How does a small helical protein grip a surface where opposite charges sit side by side? This site on the regulatory protein RecX, from Muribaculaceae, mixes arginines and acidic residues with small alanines and aromatic rings. A binder has to cover the greasy patches while giving the charges suitable partners.

The target sequence: MNKKTIKPENALSRLADLCARSEQCSYEVSEKLKKWGISTTDSSRILKTLKEGRYIDDFRYAAAYAADKLRFSGWGKRKIALMLRAKRIPAEHIQHVISNIDPDEYLQQAVTLLKSRCHGTSILKSREETIKIVRFGMQRGFEYDILVKAIKAIEKHAQDS

The starting minibinder, 63 residues long and built around two helices: SMTIYEQNKLNFEERVAAVKAQIKAAGGDKKLRKKLKKQLKALKKNRKRILKFYKKYFEKKAQ

Computed backbone of the complex, before any changes:
Amino acid sequence: MNKKTIKPENALSRLADLCARSEQCSYEVSEKLKKWGISTTDSSRILKTLKEGRYIDDFRYAAAYAADKLRFSGWGKRKIALMLRAKRIPAEHIQHVISNIDPDEYLQQAVTLLKSRCHGTSILKSREETIKIVRFGMQRGFEYDILVKAIKAIEKHAQDS
Amino acid sequence: SMTIYEQNKLNFEERVAAVKAQIKAAGGDKKLRKKLKKQLKALKKNRKRILKFYKKYFEKKAQ
Repeated sequence: MNKKTIKPENALSRLADLCARSEQCSYEVSEKLKKWGISTTDSSRILKTLKEGRYIDDFRYAAAYAADKLRFSGWGKRKIALMLRAKRIPAEHIQHVISNIDPDEYLQQAVTLLKSRCHGTSILKSREETIKIVRFGMQRGFEYDILVKAIKAIEKHAQDS
Repeated sequence: SMTIYEQNKLNFEERVAAVKAQIKAAGGDKKLRKKLKKQLKALKKNRKRILKFYKKYFEKKAQ
């Protein structure tokens, strides 16, 4: 529902409730206020109030977003960082959350992604299939070197079974 | 330094504590307390879903 005009106090209350249900970043909140017809002055006041009340926090948002996209969307660091930049998250927050992804978990998520695209042994059948799976992983935002490690881990598991 | 999963767990705990503190600070303002309790319930529901995933991660890491 798109209301053309909402009173500032009602907008604040709605946003506080929304932030309790899910993390919101400053950019997303500012876009909602604009859509609701809230003046620039009132929007600045509302954003300040939400930040002071800890309803929004862009660092907290970035940490939640990165964990969610890595675990449930199969995104690599490059795609996570790209999307956080699109949400106007400060570069220092992005670099902090990316650098604190557990490297063993990151490798495990790369392995899980590649396995979901193929049966665990199909990579061993041809060089052409290996190139395709690496391209798929890179498209999901994983770096080439982690994808090579993931393929080796998959190949080692297939040999040991 | 803290992994993003550890940071997210701490962040949710801090948010819950902050809302509880706001409820206490609201005193006898029934309207404000009712609103804050609704927000706390919503926050806890979201935390339960996310922390369930993190439990499996932390259990595996502890091995």

Every structure and every effect on binding here comes from a model's prediction, and none is measured. Each variant is compared with the parent sequence, the best design up to that point.

What does N11R+A42Q+N46P do? The binder's Asn11 rests against the target's Arg60, while Ala42 and, faintly, Asn46 reach the target's Arg21. The variant is predicted to bind much more weakly, with no reliable placement on RecX. Arginine facing arginine may repel, and proline tends to break a helix.

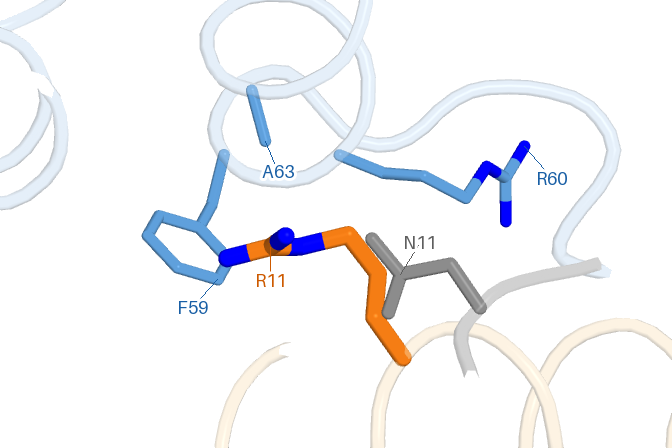
N11R laid onto the parent's pose near the target's Phe59, Arg60 and Ala63, with the old side chain gray, the new one orange and target residues blue. Here and below, any dashes link polar atoms that lie close in one sampled model; the text counts only contacts that most of the models share.

How about F12L+L43Y+K61E? The binder's Phe12 and Leu43 graze the target's Glu23 and Ala20, and Lys61 forms a salt bridge with the target's Asp102. A far weaker binder is expected. Its pose shifts, and although the new tyrosine meets Ala20, both the salt bridge and binder Tyr57's hydrogen bond to Asp102 disappear. Charge reversal plausibly contributes.

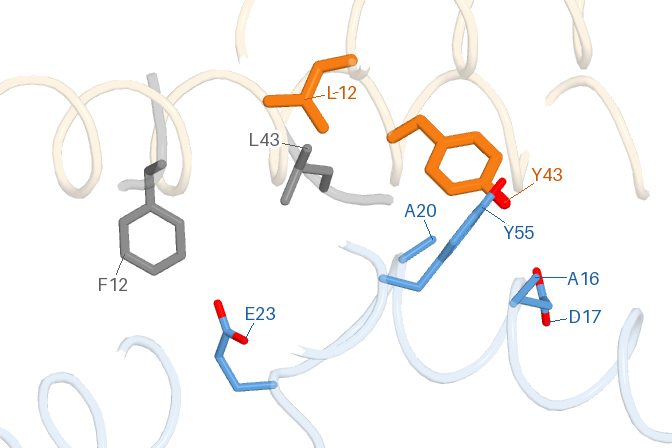
L43Y and F12L with the target's Ala20, Glu23 and Tyr55.

What follows from I4V+N8Q? In the first helix, Ile4 nestles among the target's Ala66, Ala67, Val97, Asn100 and Ile101, and Asn8 hydrogen-bonds to the target backbone at Ala63 and Ala64. Predicted binding is much weaker, and no convincing complex forms. Both changes are chemically mild, so the cause is unclear.

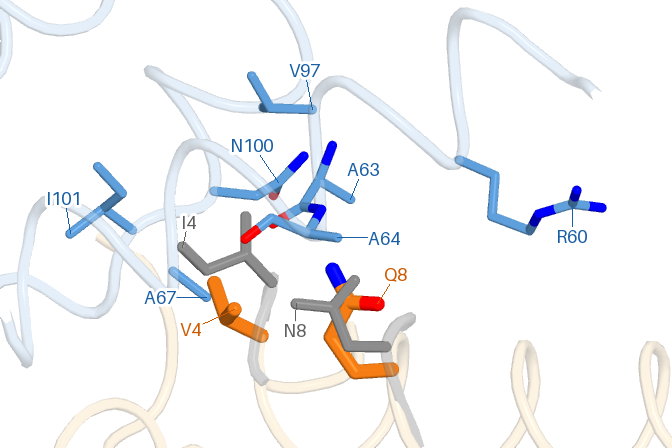
I4V and N8Q laid onto the parent's pose near the target's Ala63, Ala64 and Val97.

And I4A+R15S+L36F? Besides Ile4 in its nonpolar niche, this changes Arg15, close to the target's like-charged Arg60, and Leu36, which brushes the target's Tyr55. The variant is predicted to bind far more weakly and has no dependable pose. Any relief from repulsion may be outweighed by lost packing.

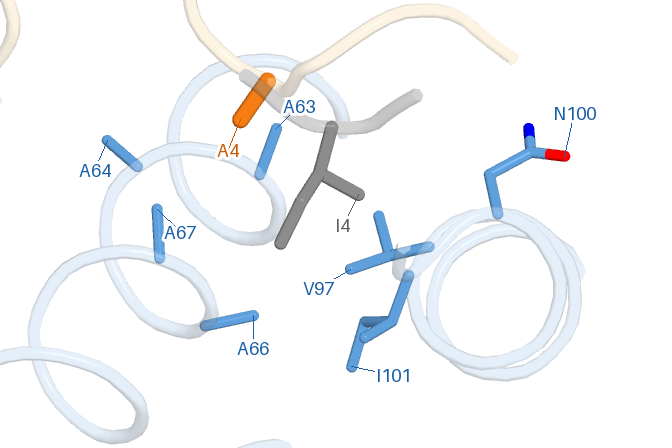
I4A with the target's Ala66, Ala67, Val97 and Ile101.

Where does M2L+N8I+Y57H lead? Met2 skims the target's Asn100, Asn8 bonds to the target backbone, and Tyr57, on the second helix, touches the target's Asp102 and Glu105. It is expected to be a much weaker binder, with its position unresolved. Isoleucine cannot make asparagine's side-chain hydrogen bonds, which is one possible cost.

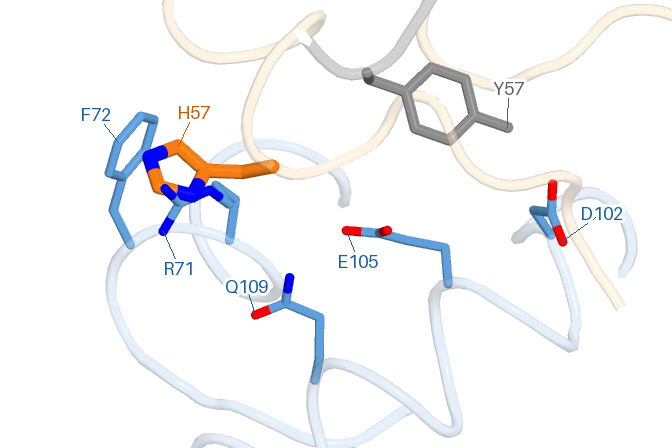
Y57H laid onto the parent's pose near the target's Asp102 and Glu105.

What about N8F+A42S+Y57W? Asn8 lies against the target's Ala63, Ala42 against its Ala20 and Arg21, and Tyr57 against its Glu105. Again the prediction is for much weaker binding, without a trustworthy pose. The larger rings may crowd the interface.

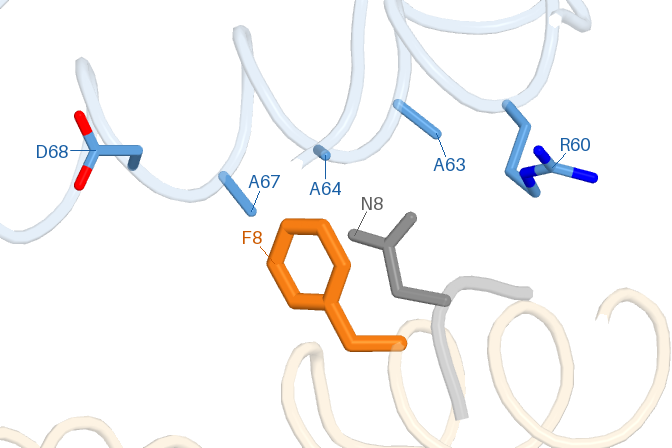
N8F with the target's Ala63, Ala64 and Ala67.

How does V19I+Q39I fare? Val19 has no lasting target contact, whereas Gln39 hydrogen-bonds to the target's Asp17 and Tyr55. This variant is predicted to bind far more weakly and cannot be placed with confidence. Isoleucine gives up those bonds, but the pair of mutations cannot be separated here.

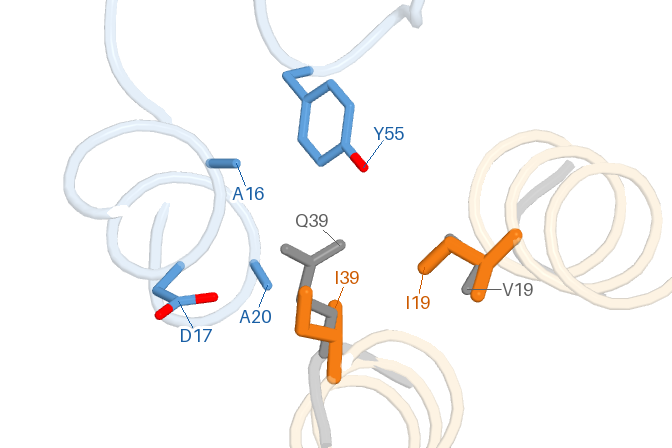
Q39I and V19I laid onto the parent's pose near the target's Asp17 and Tyr55.

What comes of I4V+I50V? Each mutation removes one carbon, from Ile4 beside the target's Val97 and from Ile50, which has no regular contact with RecX. The expected result is a much weaker binder with no settled pose. Position 50 might support the binder's own fold, though contacts offer no explanation.

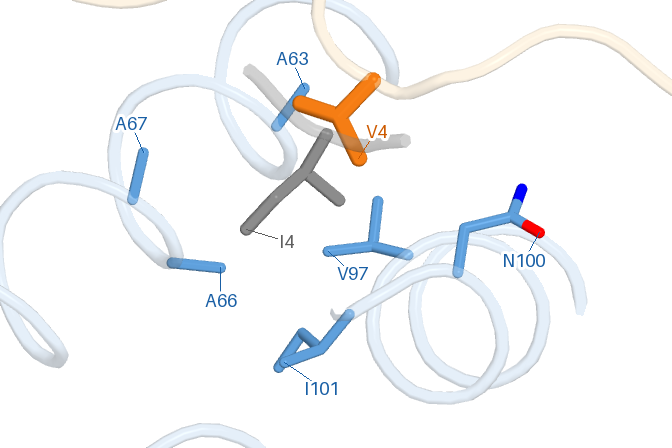
I4V with the target's Ala67, Val97 and Ile101.

How does the site take M2S+I4L+L43W? Met2 and Leu43 only lightly touch the target's Asn100 and Ala20, while Ile4 packs around its Ala67 and Val97. Binding is predicted to be far weaker, and the docking is uncertain. Tryptophan may be too bulky opposite Ala20.

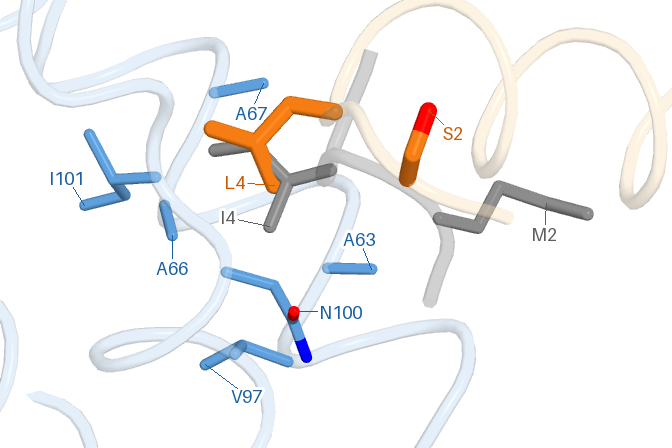
I4L and M2S laid onto the parent's pose near the target's Val97 and Asn100.

What happens with N8Y+A42I+L43I? Asn8 meets the target backbone at Ala63 and Ala64, and Ala42 and Leu43 face the target's Ala20. A much weaker binder is expected, again lacking a credible pose. Neighboring isoleucines, which branch close to the backbone, may sit awkwardly in the helix.

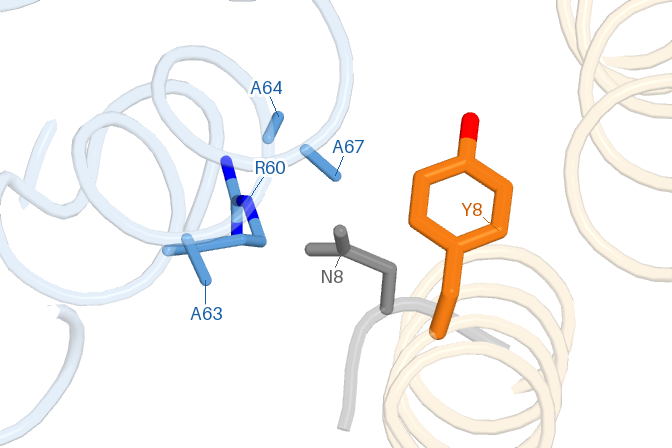
N8Y laid onto the parent's pose near the target's Ala63 and Ala64.

What does I4V+L32E+F53R bring? Ile4 occupies its niche by the target's Val97, Leu32 has no persistent partner, and Phe53 lies on the target's Arg71 and Phe72. The variant is predicted to bind more tightly and becomes the parent sequence.

The new Arg53 forms a salt bridge with the target's Asp68 while still packing on Phe72. Val4 keeps Ala67 and Val97, Glu32 stays clear of the target, and the binder's bonds to the target's Ser13 and Asp102 lapse. Since I4V also appears in weaker variants, arginine is the likeliest contributor: its charged tip suits the acid and its long stem suits the ring.

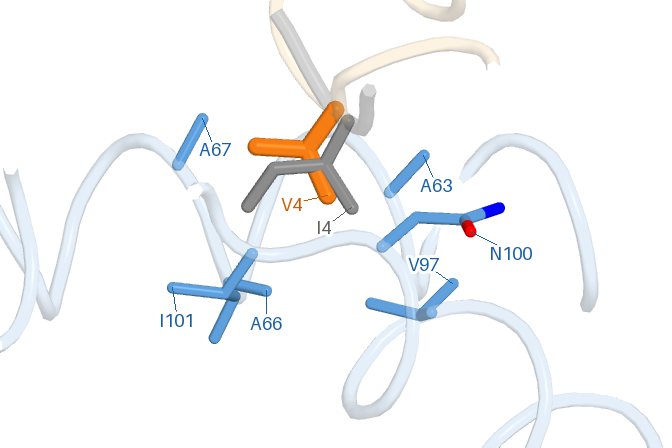
I4V with the target's Ala67, Val97 and Ile101.

How does N8M+L43N compare? Asn8 still bonds to the target backbone, and Leu43 now packs on the target's Ala20 with a backbone hydrogen bond. The variant is predicted to bind more weakly. Met8 touches the target's Arg60 and Ala63, and Asn43 stays on Ala20, but the pose shifts and the binder's tip loses its bonds to the target's Asn100. Polar asparagine may cover an alanine less well than leucine does.

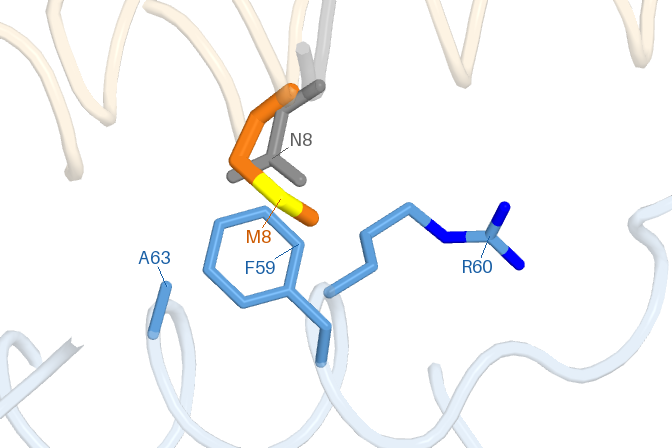
N8M, with the parent laid onto the new pose, near the target's Phe59, Arg60 and Ala63.

What is the effect of R53H+Y57F? Arg53 pairs with the target's Asp68, while Tyr57 now lies on its Arg71 and Phe72 and hydrogen-bonds to its Gln109. This is expected to be a far weaker binder. In a shifted pose, His53 touches Arg71 and Phe57 moves toward the target's Ala67 and Leu70. Losing both the salt bridge and the hydroxyl probably removes interactions that hold the helix in place.

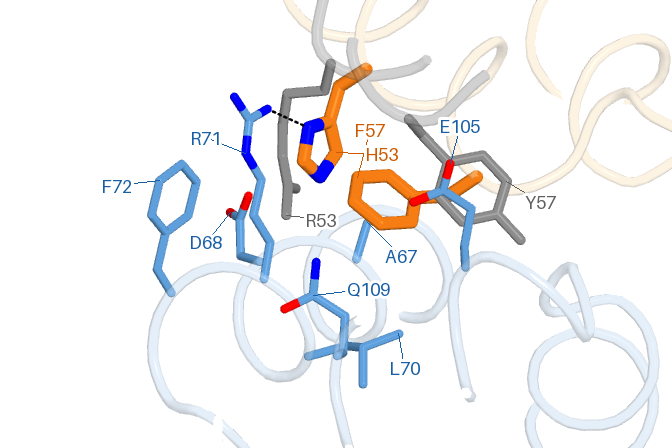
Y57F and R53H, with the parent laid onto the new pose, near the target's Asp68, Arg71 and Phe72.

What about N8Q+Q39I? Asn8 hydrogen-bonds to the target backbone at Ala63 and Ala64, and Gln39 to the target's Asp17 and Tyr55. The pair is predicted to bind more tightly, and both mutations join the parent sequence.

Gln8 just brushes Ala64, and Ile39 packs on the target's Ala16, Asp17 and Tyr55. The binder's Val19 and Gln22 also reach Tyr55, while its tip lets go of the target's Asn100 and Val97. Better enclosure of the tyrosine may explain the gain. Both mutations appear earlier in much weaker variants, so their value seems to depend on the surrounding sequence.

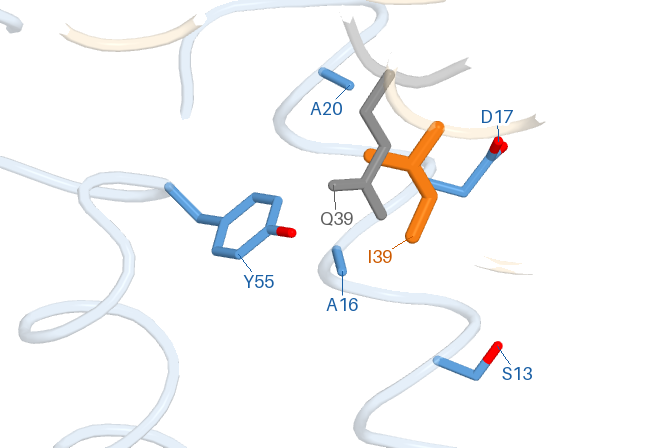
Q39I with the target's Ala16, Asp17 and Tyr55.

How does L36Q+N46F+Y57R turn out? Leu36 grazes the target's Tyr55, Asn46 bonds to the target backbone at Ala20, and Tyr57 covers the target's Arg71 and Phe72. Predicted binding is much weaker, with no reliable pose. Phenylalanine cannot supply asparagine's hydrogen bond, and the new arginine may repel Arg71.

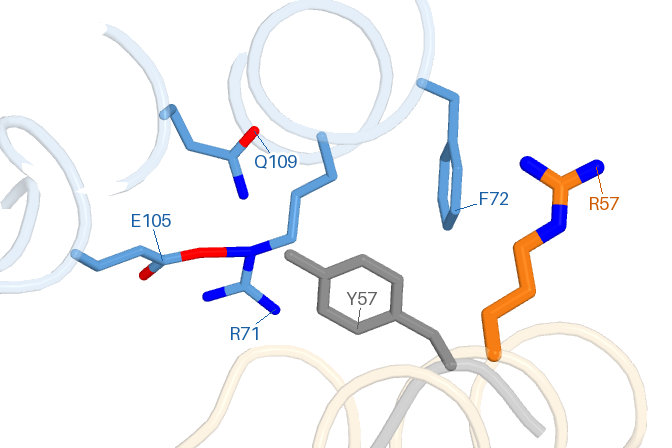
Y57R with the target's Arg71, Phe72 and Gln109.

And V4I+R53E? Val4 now rests on the target's Arg71, and Arg53 bridges to its Asp68. A far weaker binder is expected. Ile4 adds contact with the target's Ala67, but Glu53 puts a negative charge beside Asp68, and the binder's Ile39 slips off the target's Tyr55. Turning attraction into repulsion is the probable cause.

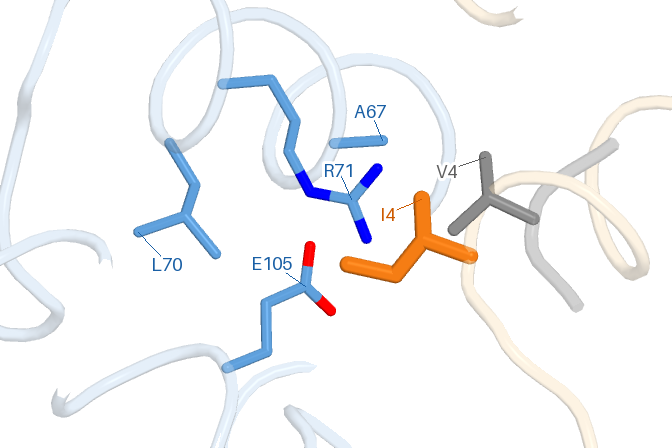
V4I with the target's Ala67 and Arg71.

What changes with R15Y+Q22L? Arg15, though near the target's Arg60, forms a salt bridge with its Glu23 and bonds to its Cys19 backbone. Gln22 hydrogen-bonds to the target's Tyr55. The variant is predicted to bind much more weakly. Tyr15 retains the backbone bond and both new residues pack on Tyr55, but the salt bridge and glutamine's hydrogen bond vanish, as does nearby packing. The added bulk apparently cannot replace them.

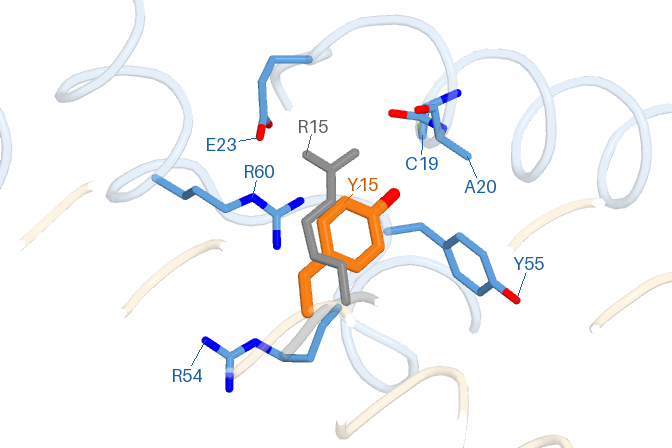
R15Y with the target's Cys19, Glu23, Tyr55 and Arg60.

Where does V4W+A42L+Y57K land? Val4 touches the target's Arg71, Ala42 its Arg21, and Tyr57 its Arg71, Phe72 and Gln109. It is expected to be a much weaker binder. The new residues keep most of these partners, and Lys57 bonds to Arg71's backbone, but the link to Gln109 is gone. The contacts only partly explain so large a drop.

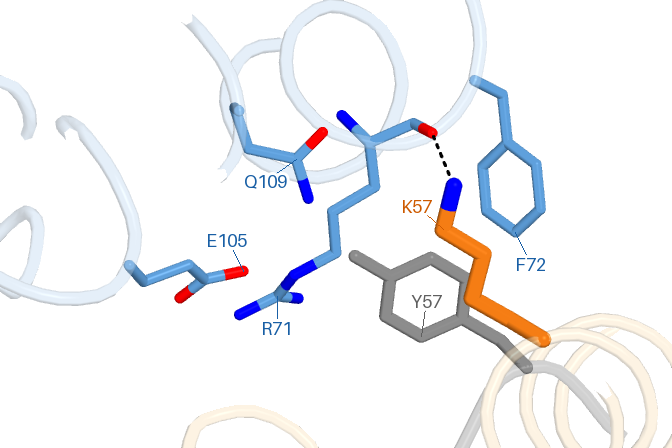
Y57K with the target's Arg71, Phe72 and Gln109.

What does A42G+N46Q do? Ala42 and Asn46 both lie on the target's Arg21, and Asn46 bonds to the target backbone at Ala20. The variant is predicted to bind about as tightly, so the parent sequence stays. Gly42 makes little contact, while the longer Gln46 bonds to the target backbone at both Cys19 and Ala20, perhaps offsetting the loss.

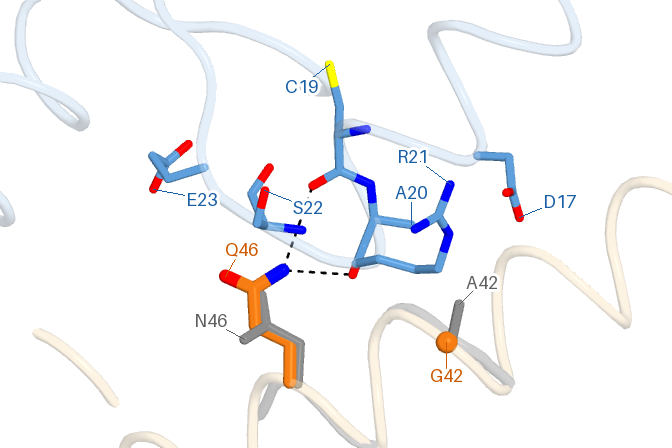
N46Q and A42G with the target's Cys19, Ala20 and Arg21.

The best design overall carries I4V+N8Q+L32E+Q39I+F53R. It has a confidently modelled interface and is predicted to bind far more tightly than the start.

Its sequence: SMTVYEQQKLNFEERVAAVKAQIKAAGGDKKERKKLKKILKALKKNRKRILKRYKKYFEKKAQ

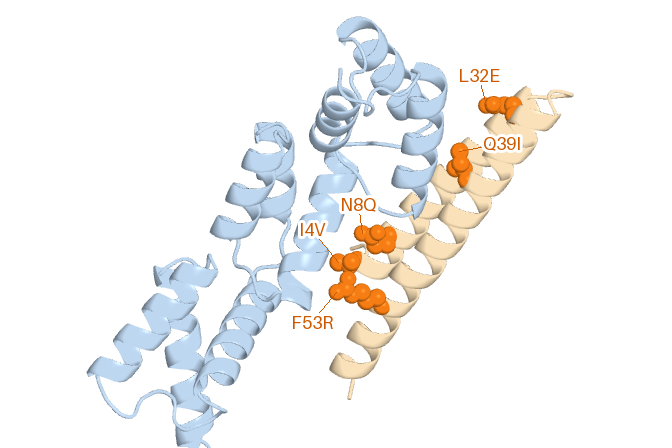
The final complex, with the target pale blue, the binder pale orange and side chains that differ from the start as orange spheres.

The predictions favor a binder that holds two aromatic patches and pairs the charges around them. At the target's Tyr55, that means nonpolar side chains at binder positions 19 and 39 and a hydrogen-bonding glutamine at 22. At the target's Arg71 and Phe72, it means tyrosines at binder positions 54 and 57, with Arg53 reaching the target's Asp68. The binder's Arg15 and Glu14 pair with the target's Glu23 and Arg54. Facing the target's Ala20 and Arg21, the favored residues are small at 42, leucine at 43 and an amide at 46.

The predictions discourage an acid opposite Asp68, replacing the binder's Tyr57, trading its Arg15 and Gln22 for bulk, and large rings at positions 8 or 43. Because mutations always come in groups, these preferences are inferences, and a side chain that fares poorly in one sequence may suit another.